The target, a DUF4363 family protein from Bacillota (possibly a single domain of it): MKKELIAGTLLILLLAASYYNVYWLDRFVGELEDEVILSRACMEAGQFTDAEASLRRAIDRWIAADGYTHIFIRHSEIDSATDAFYDLLSDVKARDTESAVGSTEKVMAHLQGLVGMERPTLGSIF

The starting binder, a 113-residue nanobody: QVQLVESGGGLVQPGRSLRLSCAASGYLPSDSSRAWYRQAPGKQRELVASILSTGILIYADSVKGRFTISRDNGKNTVYLQMNSLKPEDTAVYYCNVLRYNYWGQGTQVTVSS

The predicted pose of the binder on its target:
């Protein structure tokens, strides 16, 4: 039957799309984590201009992916991660390294939670 | 597991150049984000340069225009070309893999007359 061939093809396409989405999310989150890690390191070294630049790149990438991330991630989880990013940005702009370290941990926990929801992970923790 | 081996450090006069290498052994994706840090005695470790998995190159303000980071994915090696060295660049230089937090042993760079 033509209907059985069409259904089988659609299933294969859906499985391929699901696999690509997990791969993309892992790479995307990893890129954000890298920038946040650099921002923290710059804060601890007193490199405040470099810290803000790194964090703003991460935020820009996070915001730019908004349409895509809403397909796979609940709105409340996206809002919480966005709030954590902006809390961290506030600490970085204030040059408050002590608060920024704590805010970084919150951002990293949100990012690692996104990946953990897609696959089991033992988190790397600051 | 993964080991990072830095090389190329040494004693040089101000204004000279050095090239540091960081070779990874063990399994590590060749496009993993890498960074160079440095730590002078009695000072905090600071970022020098990074090459991200996206290809973005990042430099600390204190080294922009003098240092260049690059990589050879075929050898799983990251390089730091340090030109116009100053006494203030004297430090132990460390290679790091950002996401996995792997560190090398460090290589000493001394810039002195």
């Amino acid at each position: 039957m033509k209907k059985e061939l069409i259904a089988g093809t659609l299933l294969i396409l859906l499985l391929a799309a699901s696999y690509y989405n997990v791969y993309w999310l892992d790479r995307f989150v990893g890129e954000l984590e890298d920038e946040v890690i650099l921002s923290r390191a710059c804060m601890e070294a007193g490199q405040f201009t470099d810290a803000e630049a790194s964090l703003r790149r991460a935020i820009d990438r996070w915001i730019a992916a908004d349409g895509y991330t809403h397909i796979f991630i609940r709105h409340s989880e996206i809002d919480s991660a966005t709030d954590a990013f902006y809390d961290l940005l506030s600490d970085v702009k204030a040059r408050d390294t002590e608060s920024a370290v704590g805010s970084t941990e919150k951002v990293m926990a949100h990012l690692q939670g996104l990946v953990g929801m897609e696959r089991p992970t033992l988190g790397s923790i600051f | 597991q993964v080991q990072l081996v830095e090389s190329g450090g040494g004693l040089v006069q101000p204004g000279r150049s050095l090239r540091l290498s960081c070779a990874a052994s063990g399994y590590l994706p060749s496009d993993s984000s890498r960074a160079w840090y440095r730590q002078a005695p009695g000072k905090q470790r600071e970022l020098v340069a990074s090459i991200l998995s996206t290809g973005i190159l990042i430099y600390a303000d204190s080294v922009k225009g003098r240092f260049t980071i690059s990589r050879d994915n075929g050898k799983n090696t990251v390089y730091l070309q340090m030109n116009s060295l100053k006494p203030e660049d004297t430090a132990v230089y460390y290679c790091n893999v950002l996401r996995y937090n792997y560190w090398g042993q460090g290589t000493q760079v001394t810039v002195s007359s």

The site was a mostly helical surface, with an acidic stretch (D26, E31, E33, D34, E35) running into a hydrophobic patch (I37, L38, A41). The nanobody's CDR1 and CDR3 met the charged end, where its D31 paired with target R27, while CDR2 and framework residues covered the patch. Numbering is sequential along each chain and follows no antibody scheme. All structures and binding outcomes here were predicted by computer, not measured.

Trial 1 made the changes S33I and R99Y. In CDR1, S33 had hydrogen-bonded to target D34. In CDR3, R99 had formed salt bridges with target D26 and E33, lain against G30 and bonded to D34 through its backbone. The pair was predicted to be severely damaging, and no reliable pose emerged. Losing a hydroxyl and a positive charge beside acidic residues may explain this.

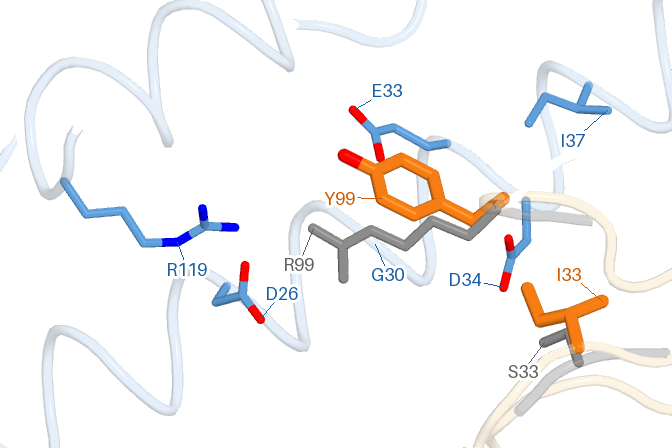
S33I and R99Y near target D26, E33 and D34, with old side chains gray, new ones orange and target residues blue. Here and below, any dashes link polar atoms that lie close in one sampled model; a bond that most other predictions lack is treated as absent in the text.

Trial 2 tested S50D, at a CDR2 serine resting against target L38. The modelled interface deteriorated sharply, leaving the binder's placement uncertain. A carboxylate is costly to bury against leucine, particularly on an already acidic surface.

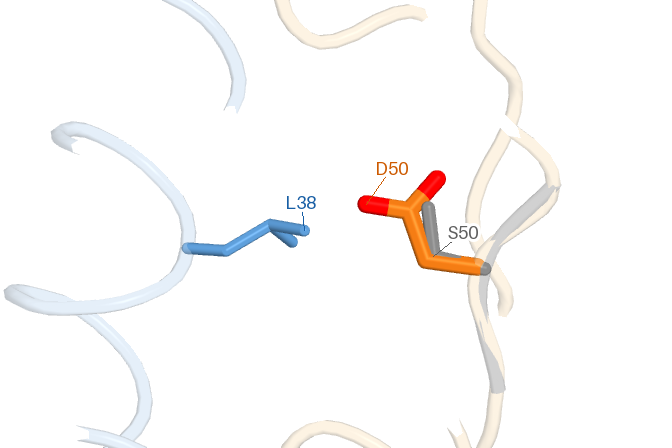
S50D beside target L38.

Trial 3 combined S50N, again facing target L38, with Y59E, at a CDR2 tyrosine that had grazed target D50. The variant ranked far lower and had no dependable pose. The amide may have suited L38 poorly, or the glutamate may have repelled D50.

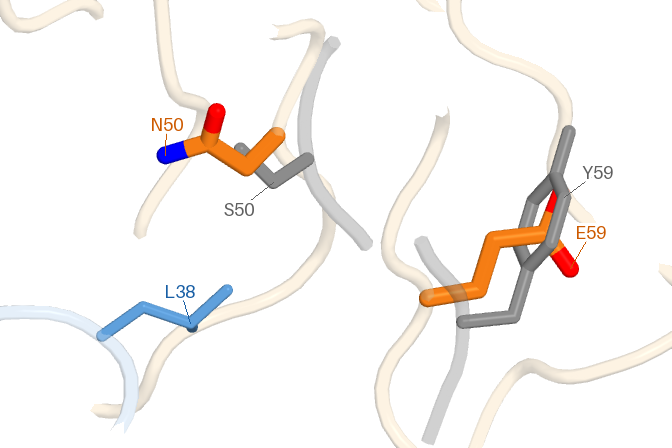
S50N and Y59E, with target L38.

Trial 4 paired S33A with R99K, altering the serine bonded to target D34 and the arginine bridging D26 and E33. The result was predicted to be neutral, and the starting design stayed in place. In a different pose, A33 brushed target I37, while K99 kept the E33 salt bridge and leaned on I37. Staying small at 33 and positive at 99 apparently allowed an alternative fit.

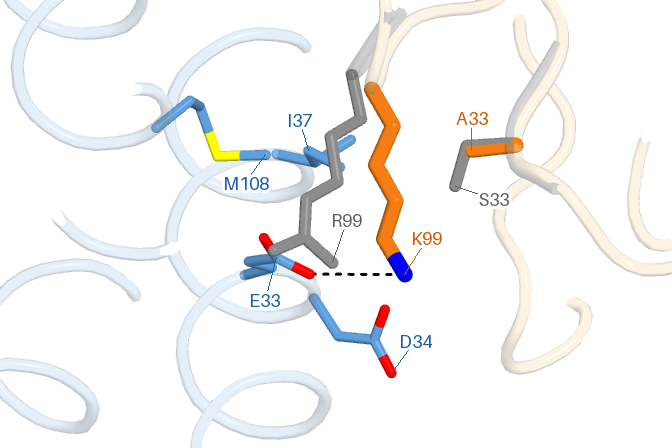
S33A and R99K near target E33, D34 and I37.

Trial 5 introduced I56T and L98V. I56 in CDR2 had made no lasting target contact, and L98 in CDR3 had lain against target D34. The modelled interface improved, making this the best design so far. V98 met target D34, I37 and L38, while T56 still had no steady partner. Binder E46 reached target Q47, and R99 lost its D26 salt bridge. The wider hydrophobic contact may have helped, but neither change can be credited alone.

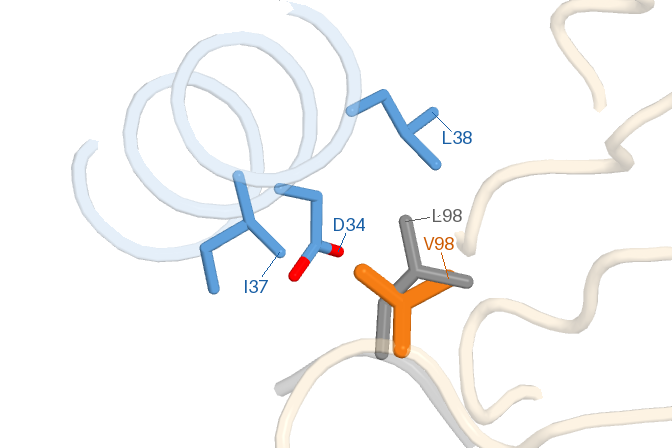
L98V with target D34, I37 and L38.

Trial 6 added P29D and I58T. P29 in CDR1 had lacked a stable contact, and I58 in CDR2 was by then resting on target R57. This was a predicted gain, and both changes were carried forward. The pose shifted: T58 and binder L52 settled against target L38, and the backbones of Y59 and D61 hydrogen-bonded to Q47 in a target loop. Framework contacts with A41 and C42 were lost, as was that of E46 with Q47. D29 had no steady partner in this model, so the reseating, possibly eased by the smaller threonine, is one plausible explanation.

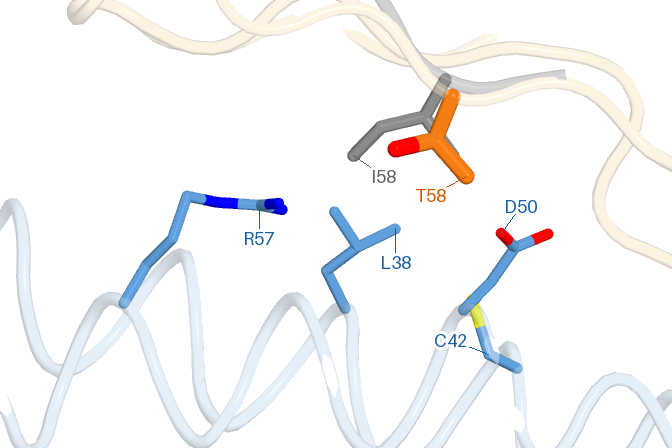
I58T among target L38, C42, D50 and R57.

Trial 7 tried S50N alone, where the serine now only skimmed target L38. It ranked lower than the best design so far. N50 pressed against L38, but the pose moved, binder L52 and T58 left that leucine, and Y59 lost its bond to target Q47. The amide seems to have displaced better contacts than it and the framework gained.

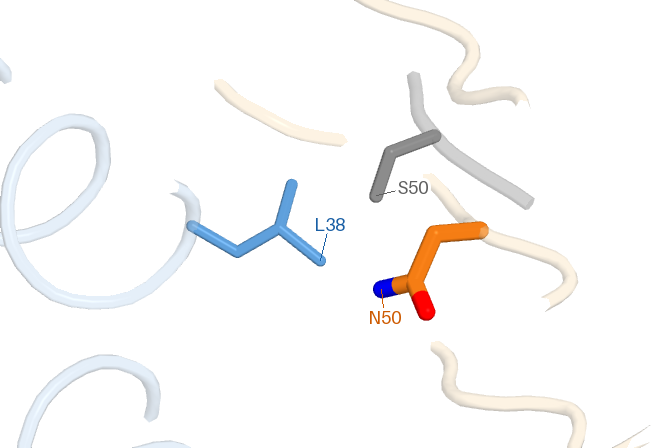
S50N next to target L38.

Trial 8 made S50T and Y59R. S50 had lightly touched target L38, and the Y59 backbone had bonded to target Q47. The pair was predicted to be tolerated, without advantage, and was not kept. T50 sat against L38, while R59 only grazed target D50. In the shifted pose, new framework contacts with the hydrophobic patch apparently offset those lost by binder L52, T58 and D61.

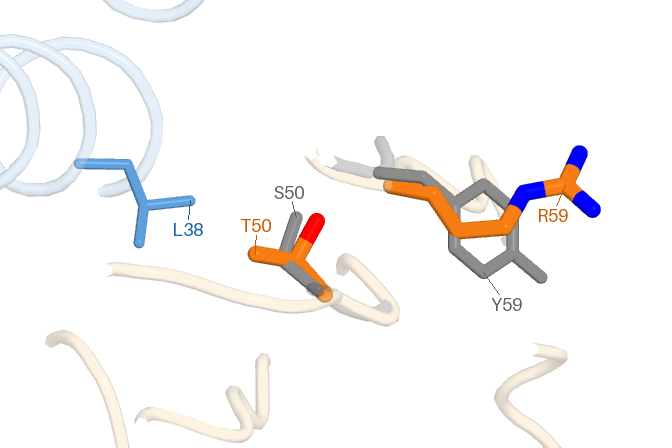
S50T and Y59R, with target L38.

Trial 9 combined T56I with N101H. T56 had been in faint contact with target E35 and R57, and N101 in CDR3 had no regular partner. The variant ranked about level and was set aside. I56 lay against R57, and H101 remained free, suggesting that neither position bore much load.

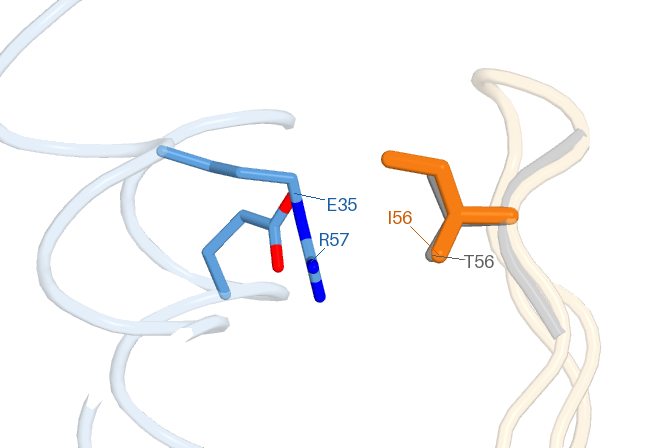
T56I near target E35 and R57.

Trial 10 changed CDR2 with S53G and T54I. S53 had brushed target R27, E31 and D34, and T54 had rested on E31. A predicted loss followed. G53 made no steady contact, while I54 stayed on E31. Framework contacts with the patch increased, but T58 left target L38 and the backbone bonds to Q47 disappeared. Removing hydroxyls from this charged area, or loosening the loop with glycine, could be responsible.

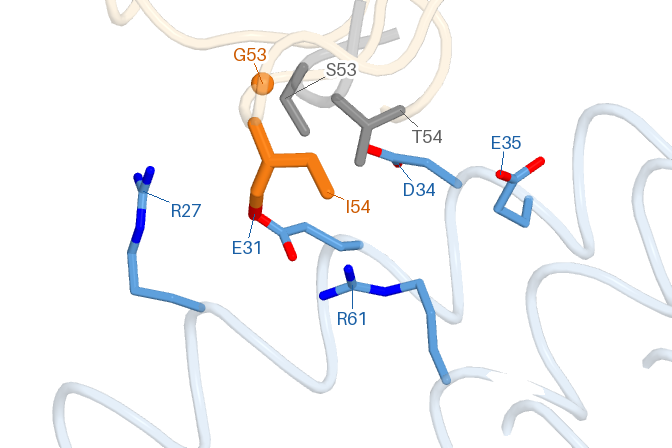
S53G and T54I near target R27, E31 and D34.

Trial 11 tested S33R with R99K. S33 had been hydrogen-bonded to target D34, and R99 had lain along G30 and formed a salt bridge with E33. The combination was predicted to be strongly deleterious, with no trustworthy pose. Since K99 had been tolerated alongside A33, albeit in the starting design, suspicion falls on R33. It was probably too bulky, however attractive its charge looked beside D34.

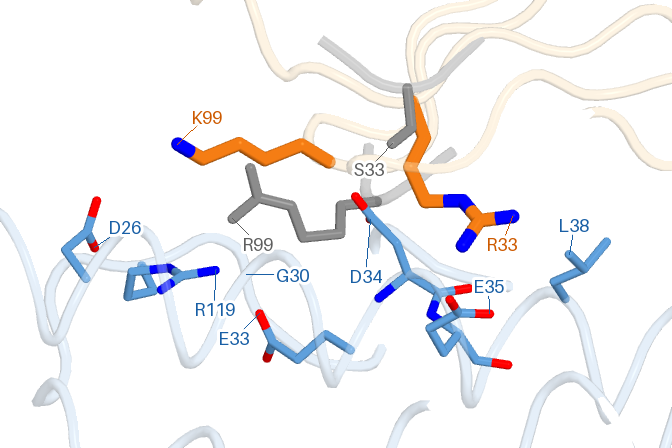
S33R and R99K near target E33, D34 and E35.

Trial 12 made V98R and N101S. V98 had sat against target D34 and I37, whereas N101 had no settled contact. The modelled interface deteriorated. R98 only skimmed G30 and D34, forming no salt bridge, and S101 found no partner. Giving up the hydrophobic contact with I37 is the likelier cause.

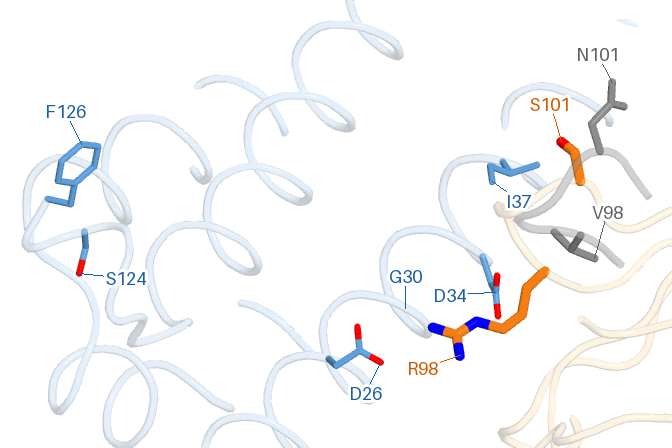
V98R and N101S, with target G30, D34 and I37.

Trial 13 altered CDR3 with Y100I and N101R. Y100 had just reached target P120, and N101 had been unengaged. The pair was predicted to be damaging. I100 had no steady contact, and R101 came close to the like-charged target R40. That repulsion may have driven the accompanying shift, in which binder L47 and S50 gained contacts but T58, Y59 and D61 lost theirs with target L38 and Q47.

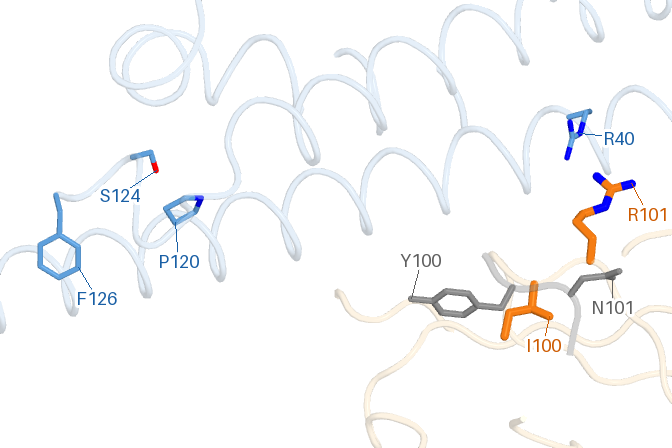
Y100I and N101R near target R40 and P120.

Trial 14 made V98L alone, returning to the starting residue where valine had contacted target D34 and I37. It was predicted to be beneficial and became the best design so far. L98 kept the same partners, binder L47 met target A41, and R99 gained hydrogen bonds to the D26 backbone and, through its own backbone, to D34. The longer side chain may have seated CDR3 better. This also cautions against crediting valine for the gain in trial 5.

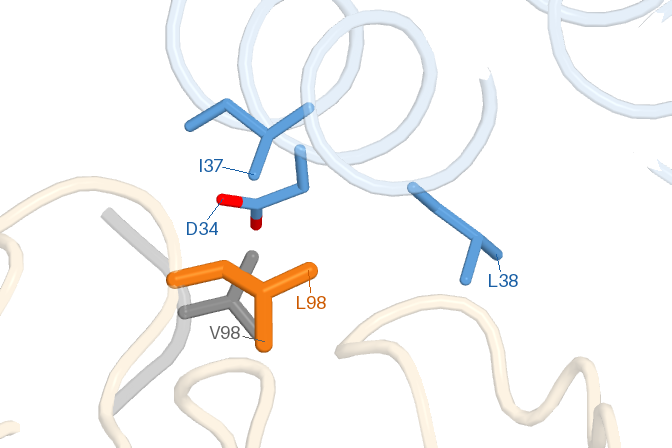
V98L with target D34, I37 and L38.

Trial 15 paired Y59T with R99I. The Y59 backbone had bonded to target Q47, while R99 had held salt bridges to D26 and E33 and contacts with G30 and D34. The predicted loss was large. T59 merely grazed target D50, and I99 lay against G30, E33 and D34 with no charge to offer. Also lost were the T58 contact with L38, the D61 bond to Q47, and a salt bridge that binder D29 had by then formed with target R27. Both ends of the interface seem to have suffered.

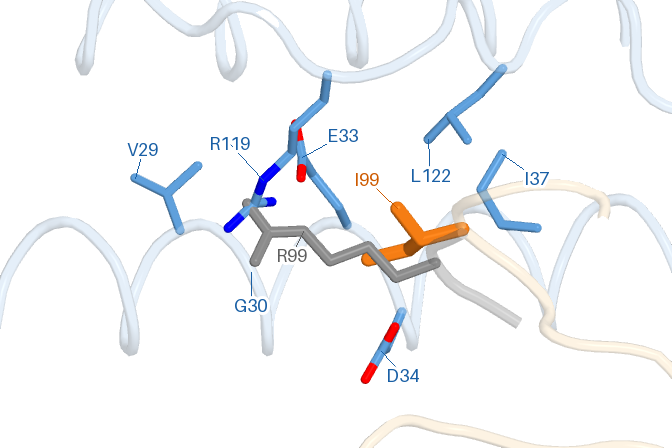
R99I near target G30, E33 and D34.

Trial 16 tested R99S alone, replacing the arginine that spanned target D26, G30, E33 and D34. It ranked lower. S99 hydrogen-bonded to D34 through both backbone and side chain, which apparently could not replace the salt bridges.

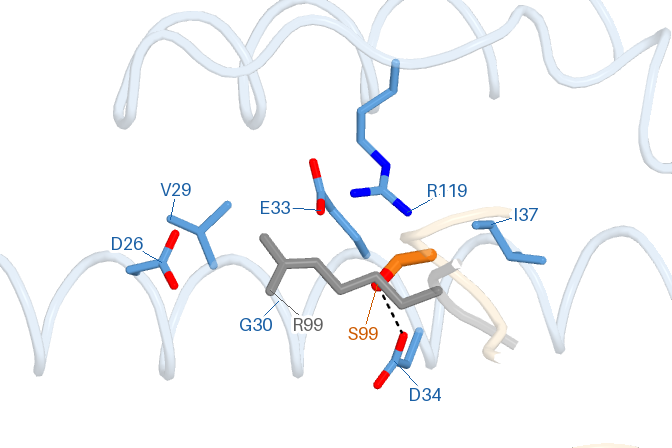
R99S among target D26, E33 and D34.

Trial 17 tried R99L at the same arginine, the partner of target D26 and E33. This was predicted to be deleterious. L99 retained only a nonpolar contact with E33. Taken with the serine result, this suggests that the position needed charge and reach together.

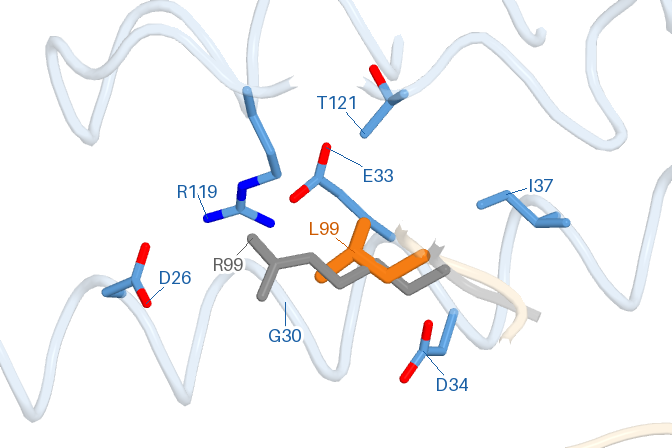
R99L among target D26, G30 and E33.

The best design overall came from trial 14. It carried P29D, I56T and I58T, ranked far higher than the start, and had a confidently predicted interface.

Its sequence: QVQLVESGGGLVQPGRSLRLSCAASGYLDSDSSRAWYRQAPGKQRELVASILSTGTLTYADSVKGRFTISRDNGKNTVYLQMNSLKPEDTAVYYCNVLRYNYWGQGTQVTVSS

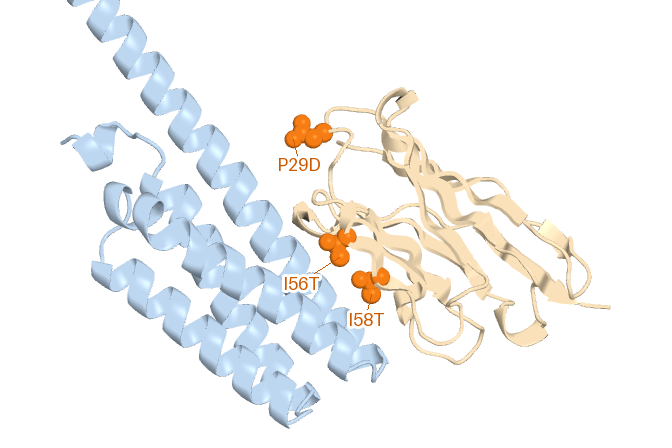
The final complex, with the target pale blue, the binder pale orange and side chains that differ from the start as orange spheres.

For this target, the predictions favor a long, positive side chain at binder position 99, facing target D26 and E33. Arginine served best, and lysine was tolerated only alongside A33 in another pose. Position 98 favors a hydrophobic residue against target D34 and I37, with leucine ahead of valine. Positions 33 and 50 appear to need small side chains, such as serine, beside target D34 and L38.

The favored pose also placed binder L52 and T58 on target L38, T54 on E31 and L47 on A41, and bonded the backbones of Y59 and D61 to Q47. Binder D29 and D31 paired with target R27, and K64 with D50, although the value of these pairs was never isolated. The predictions argue against aspartate or asparagine at 50 and an uncharged residue at 99. Less certainly, because the changes came in pairs, they disfavor bulk at 33, arginine at 98 or 101, and stripping the hydroxyls from 53 and 54.